User: The target is a DUF1659 domain-containing protein from Dictyoglomus: MPVQSLPYNSRLILRVQIGVQSGNPVLRNRSFNNIKPDATDEAVYTVAQVLGSLQKYPVVKVVRTNDEEIIEA

The starting binder is an antibody Fv: VH: EVQLVESGGSVVQPGRALRLSCAASGITFSEYVIYWVRQAPGKGLEWLGYINPKGSLAYYADSVKGRFTISRDNSKNTLYLQMNSLRIEDTAVYYCAKQHDMFSLDPDDEDVWGQGTTVTVSS VL: QSVLTQPRSVSGSPGQSVTISCTGTSSNIGASDAVSWYQQHPGKAPKFMIYDVNERASGVPDRFSGSKSGNTASLIISGLQAEDEADYYCSSIDLSTLIVFGGGTQLTVL

In silico complex, binder last:
Amino acid sequence: MPVQSLPYNSRLILRVQIGVQSGNPVLRNRSFNNIKPDATDEAVYTVAQVLGSLQKYPVVKVVRTNDEEIIEA
Amino acid sequence: EVQLVESGGSVVQPGRALRLSCAASGITFSEYVIYWVRQAPGKGLEWLGYINPKGSLAYYADSVKGRFTISRDNSKNTLYLQMNSLRIEDTAVYYCAKQHDMFSLDPDDEDVWGQGTTVTVSS
Amino acid sequence: QSVLTQPRSVSGSPGQSVTISCTGTSSNIGASDAVSWYQQHPGKAPKFMIYDVNERASGVPDRFSGSKSGNTASLIISGLQAEDEADYYCSSIDLSTLIVFGGGTQLTVL
Repeated sequence: MPVQSLPYNSRLILRVQIGVQSGNPVLRNRSFNNIKPDATDEAVYTVAQVLGSLQKYPVVKVVRTNDEEIIEA
Repeated sequence: EVQLVESGGSVVQPGRALRLSCAASGITFSEYVIYWVRQAPGKGLEWLGYINPKGSLAYYADSVKGRFTISRDNSKNTLYLQMNSLRIEDTAVYYCAKQHDMFSLDPDDEDVWGQGTTVTVSS
Repeated sequence: QSVLTQPRSVSGSPGQSVTISCTGTSSNIGASDAVSWYQQHPGKAPKFMIYDVNERASGVPDRFSGSKSGNTASLIISGLQAEDEADYYCSSIDLSTLIVFGGGTQLTVL
């Protein structure tokens, strides 16, 4: 019985730099849920660019997280 | 105090063009998203579009895409809405609004709206 | 029409509590806590009241509060006063259409 990964959910995390403290960047995350699991990284990144335009802080990282159900077929 | 003042609203005929201005004070204008919203008589609010703080990317609602252009001049602290090919359904009060930063912890970083400028499109 | 659904009107008596609902989808209300509420008196510009679901803007009395469950956000107004009579709009960030508004709710204080 082969083991399979079934995509279940994806999230977009926008990481921005809101300041500097003692020489270190101060970072903040904003999460956006319910990204379709089959959306391409290119499509997700386009959404991230649009959402980043809604705020003044530089976006330092765009992170996609994917949840998968592991099953035995 | 953050203030936004719209100007340029008038009565125009269908098919004509009109440019609205939004003058900002009390903020570092170049750091903020500013957007346009309109409200037709007796109707709700309709977001039209915005432009990013640098002025390099603008986004539009489908209802105005291709006819309206948003721009900003950060040296003059001014946002513009160029409206071409005006239609009767474009009759509304036009507001500019400053977006609060969705990552800010500052309770004084709030959305601010202007008083509006009225555009009437009639023949 | 409006992406977010609000009741057309609600009413309450002075001192009572009312709730104004705002129903969206998993791509807006259900996707993030970027939910705001605005109050608009006749002839006036909208006033920023609530952001991030339940955070009060500066100067907003604590009798205004907000909540969210699933795809529905709520504005709760306790201890109703005559000056609360206004139109109320919700807004959110939609992953496909960006900023979206509800159709507005007329609150009458009887």

What is the site like?

Model: It spans a helix (V50 to L54), the following loop (Q55 to Y57), and strands carrying L14, V16 and R28 to N34. Target residues have no prefix, while H: and L: mark the binder's heavy and light chains, each numbered sequentially. Every structure and binding outcome here comes from computation rather than experiment.

User: Does H:D101H/H:F103L/L:S32Y make the binder stick better?

Model: No, predicted binding is far worse. In CDR-H3, H:D101 hydrogen-bonds to the K56 backbone and H:F103 lies between the strands and loop, while L:S32 in CDR-L1 meets F32. The variant has no reliable pose, and no single substitution can be blamed.

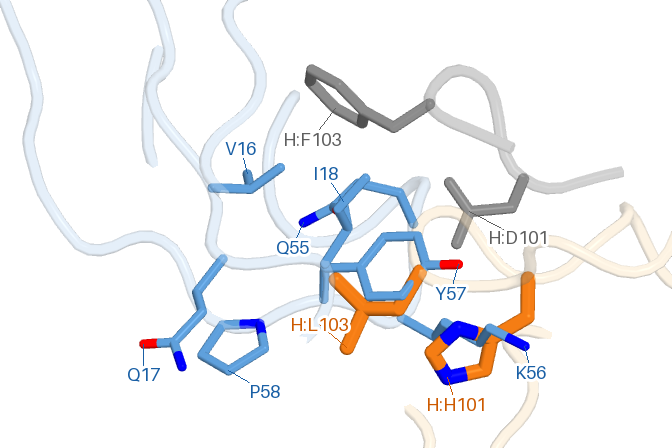
H:D101H/H:F103L near V16, Q55, K56 and Y57, with old side chains gray, new ones orange and target residues blue. Dashes in these pictures mark polar contacts in a single prediction; the description keeps to bonds found in a majority of the models.

User: Does the L:I99Q variant lose affinity?

Model: Yes, predicted affinity falls sharply, and no clear pose emerges. L:I99 in CDR-L3 has no consistent target contact, so contacts do not explain the loss.

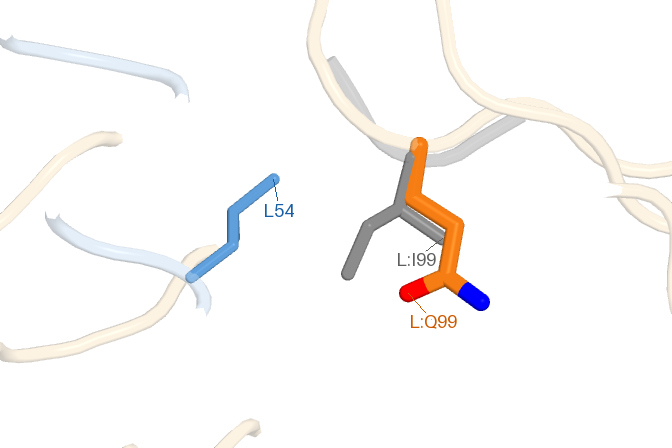
L:I99Q beside L54.

User: Is binding preserved, improved or reduced following L:L98N?

Model: Greatly reduced, in the prediction. L:L98 in CDR-L3 rests against V50 on the helix, whereas the variant cannot be placed reliably. A polar amide probably suits that hydrophobic surface poorly.

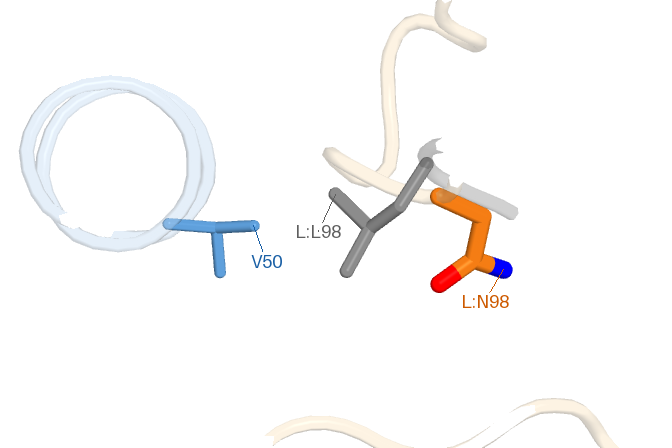
L:L98N beside V50.

User: Claim: H:F103I makes a better binder. Agree or disagree?

Model: Agree, it is predicted to bind better and becomes the working design. Isoleucine keeps R30 and Q55 but gives up L14, V16, R28 and Y57. Elsewhere, H:S104 reaches Y57 and L:I93 reaches F32, while H:D101 loses its bond to K56, H:M102 leaves F32 and H:L105 leaves R28. The gain may come from this repacking around a smaller side chain.

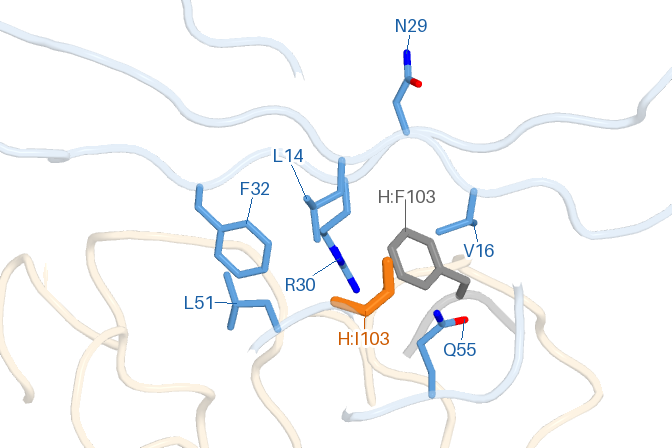
H:F103I among L14, V16, R30 and Q55.

User: Does H:V33Y bind more tightly than the working design?

Model: No, it is modelled to bind far less tightly. H:V33 in CDR-H1 only grazes S53, and tyrosine leaves no dependable pose. There may be too little room for a ring beside the helix.

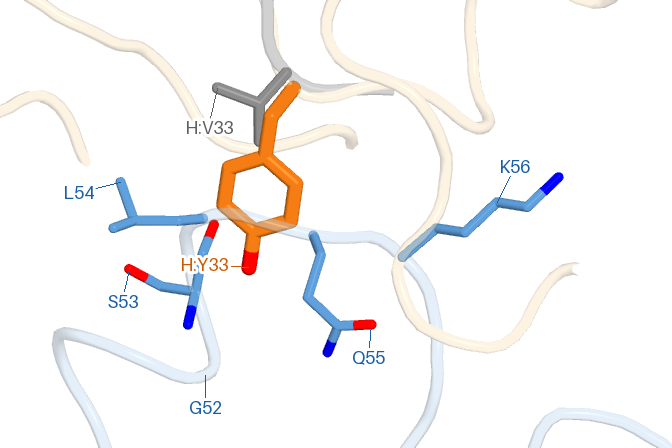
H:V33Y near S53, L54 and K56.

User: Should L:L98I bind worse than the working design?

Model: Yes, the prediction is far worse. Leucine touches V50 and L54, while isoleucine holds no steady contact. Since asparagine also fares badly, this position seems to need leucine's shape as well as its hydrophobicity.

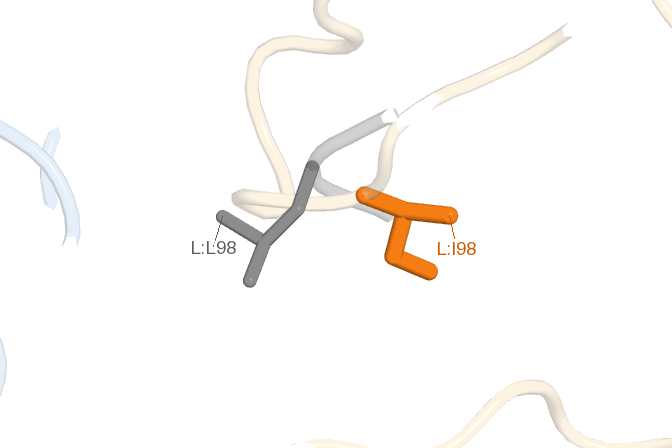
L:L98I, with no target residue close enough to draw.

User: Does H:Y50R/L:D33Y/L:I93A improve binding?

Model: No, computed binding is much worse, with no trustworthy pose. H:Y50 in CDR-H2 hydrogen-bonds to S53 and leans on L54, L:D33 brushes R30, and L:I93 meets F32. Lost hydrophobic packing is a plausible cause, but the trial does not separate the substitutions.

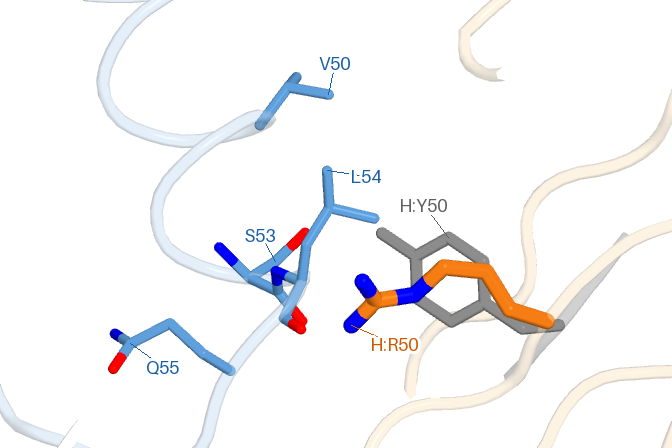
H:Y50R near V50, S53 and L54.

User: Does H:Y59E/L:A31R/L:D33E cost affinity?

Model: Yes, a large loss is predicted. In the working design, H:Y59 lies against V50, L:A31 pairs backbone to backbone with N33, and L:D33 skims R30. The variant's placement is uncertain, though a charge beside hydrophobic V50 could be part of the problem.

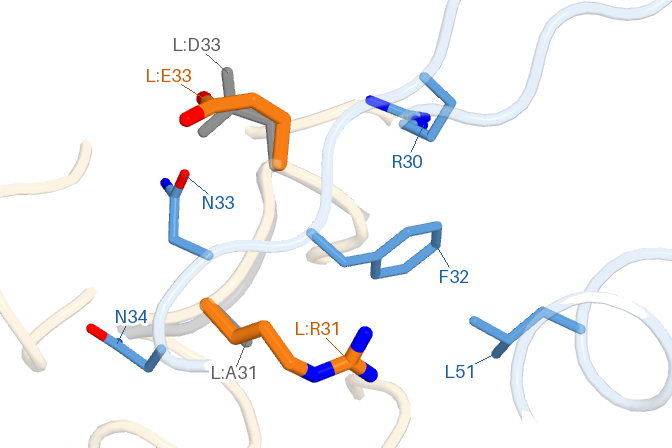
L:A31R/L:D33E near R30, F32, N33 and N34.

User: After H:D101G/H:D106K/L:I93T, is binding preserved, improved or reduced?

Model: Predicted binding is sharply reduced. H:D101 sits against Q55 and Y57, H:D106 hydrogen-bonds to Y57, and L:I93 contacts F32. No convincing pose remains. Added flexibility, a reversed charge and a more polar neighbour for F32 might each contribute.

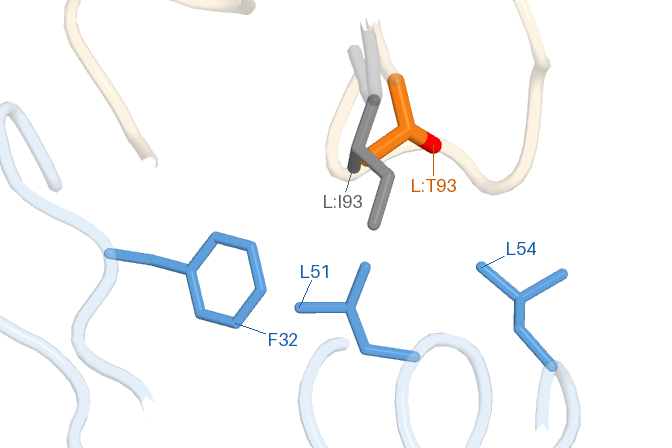
L:I93T near F32, L51 and L54.

User: Claim: H:Y32F/H:S104G/L:D33L beats the working design. Agree or disagree?

Model: Disagree; it is expected to bind worse. Without the hydroxyl, H:F32 loses the hydrogen bond to K56 and scarcely reaches it. H:G104 gives up Y57 and only grazes R30, as L:33 does before and after. H:D101 also leaves Q55. H:I103 gains a backbone bond to R30 and H:L105 gains V16 and R28, apparently too little to offset the losses along the target loop.

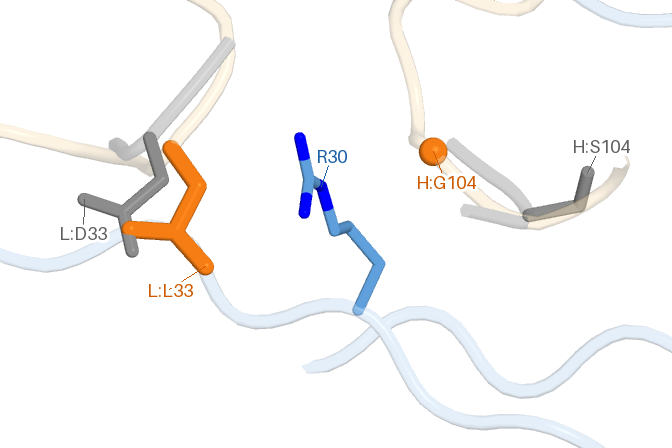
H:S104G/L:D33L beside R30.

User: Does H:D101E/L:G30P/L:A34Y bind more tightly?

Model: No, it is predicted to bind less tightly, and in a different pose. H:E101 loses Q55 and Y57. L:P30 loses glycine's backbone bond to N34, perhaps because proline constrains the loop. Where L:A34 only skims R30, tyrosine contacts R30, L51, L54 and Q55, but its own effect cannot be separated from the others.

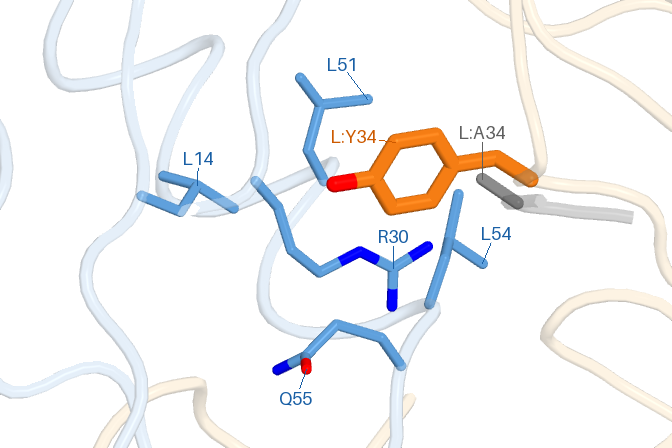
L:A34Y among R30, L51, L54 and Q55.

User: Should H:P53R/H:I103F/L:A34L bind worse than the working design?

Model: No, it is predicted to bind better and becomes the working design. H:P53 has no steady contact, whereas arginine reaches along K56 and hydrogen-bonds to its backbone. L:L34 turns alanine's glancing touch into packing against R30 and F32. The restored H:F103 adds L14, V16, R28, N29 and Y57 to isoleucine's contacts, with a backbone bond to R28. H:D101 regains its bond to K56, while H:S104 leaves Y57 and L:I93 leaves F32. Holding loop and strands together may explain the gain.

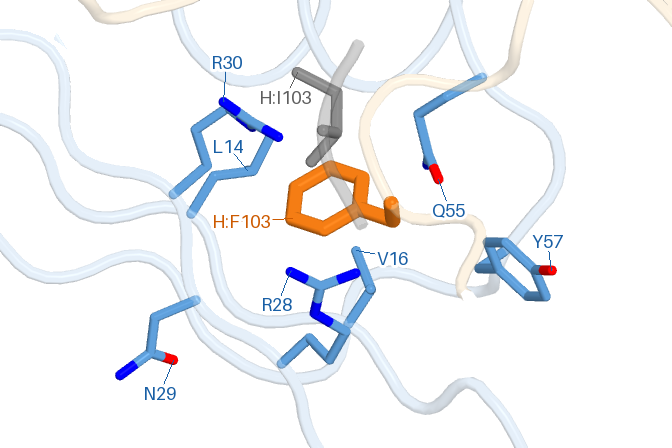
H:I103F among L14, V16, R28, R30, Q55 and Y57.

User: Does L:S26D make it stick better?

Model: No, predicted binding stays roughly where it is, and serine is kept. Both residues touch N34 and hydrogen-bond to it through their own backbone, which is probably why the swap matters little.

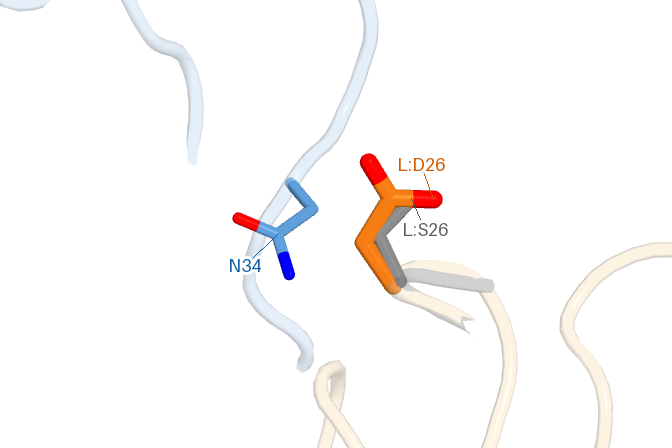
L:S26D beside N34.

User: Does H:F103V/L:L34P/L:D52G lose affinity?

Model: Yes, computed affinity drops steeply, and the pose is unresolved. The trial removes the broadly packed H:F103 ring, the leucine against R30 and F32, and the salt bridge from L:D52 to R30. All three original residues meet R30, so stripping its partners is a likely cause.

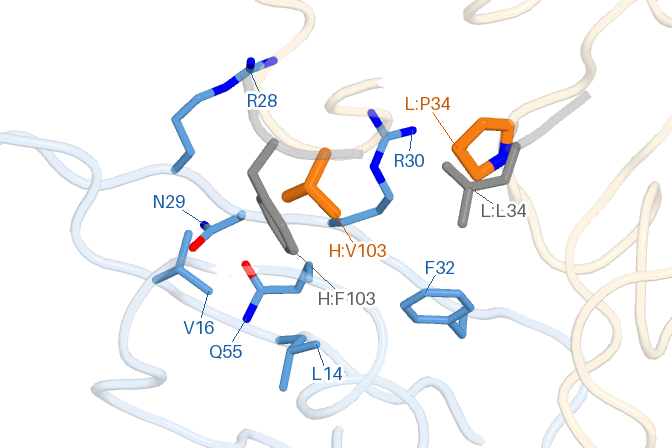
H:F103V/L:L34P near V16, R28, R30 and F32.

User: Is binding preserved, improved or reduced with H:Y50D?

Model: Reduced, according to the prediction, so tyrosine stays. Aspartate still touches and hydrogen-bonds to S53 but no longer reaches L54. H:Y35 gains a bond to the L54 backbone, H:Y59 meets S53 and L:I99 meets L54, yet these seem not to replace the aromatic ring.

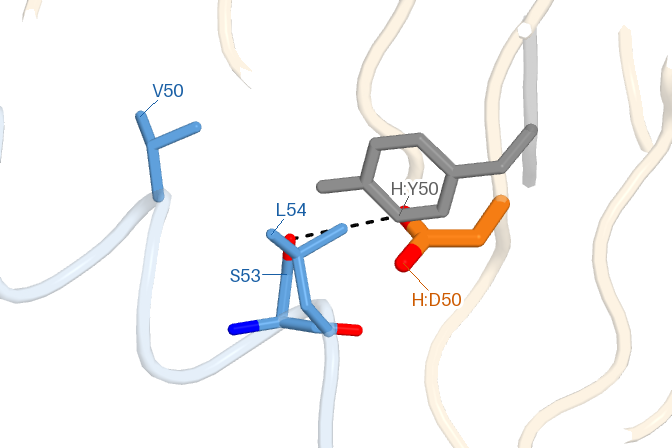
H:Y50D near V50, S53 and L54.

User: Which design is best overall?

Model: The one carrying H:P53R/L:A34L, with H:103 back to its original phenylalanine. It is predicted to bind far better than the start, with a confidently modelled interface. The pair shares the credit, since neither substitution is tried alone.

Its sequence is: VH: EVQLVESGGSVVQPGRALRLSCAASGITFSEYVIYWVRQAPGKGLEWLGYINRKGSLAYYADSVKGRFTISRDNSKNTLYLQMNSLRIEDTAVYYCAKQHDMFSLDPDDEDVWGQGTTVTVSS VL: QSVLTQPRSVSGSPGQSVTISCTGTSSNIGASDLVSWYQQHPGKAPKFMIYDVNERASGVPDRFSGSKSGNTASLIISGLQAEDEADYYCSSIDLSTLIVFGGGTQLTVL

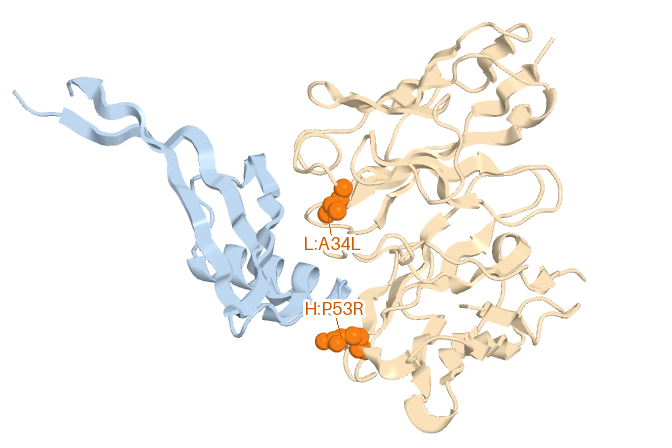
The final complex, with the target pale blue, the binder pale orange and the H:P53R/L:A34L side chains as orange spheres.

User: What does this target want from a binder?

Model: On the helix, the predictions favor well-fitted hydrophobic and aromatic side chains: leucine at L:98 and tyrosine at H:59 against V50, and tyrosine at H:50 across S53 and L54. At K56 they favor hydrogen-bonding partners, namely H:Y32, H:R53 and H:D101. On the strands they favor leucine at L:34, an acid at L:52 facing R30, and backbone bonds from CDR-H3 and CDR-L1. H:103 takes a sizeable hydrophobic residue: isoleucine does better in the starting background, while the best design has phenylalanine. Apart from L:98, H:50 and H:103, these preferences rest on contacts and combined substitutions.

The predictions argue against tyrosine at H:33, aspartate at H:50, glutamine at L:99, and asparagine or even isoleucine at L:98. They also disfavor combinations that strip partners from R30 or the Q55 to Y57 loop.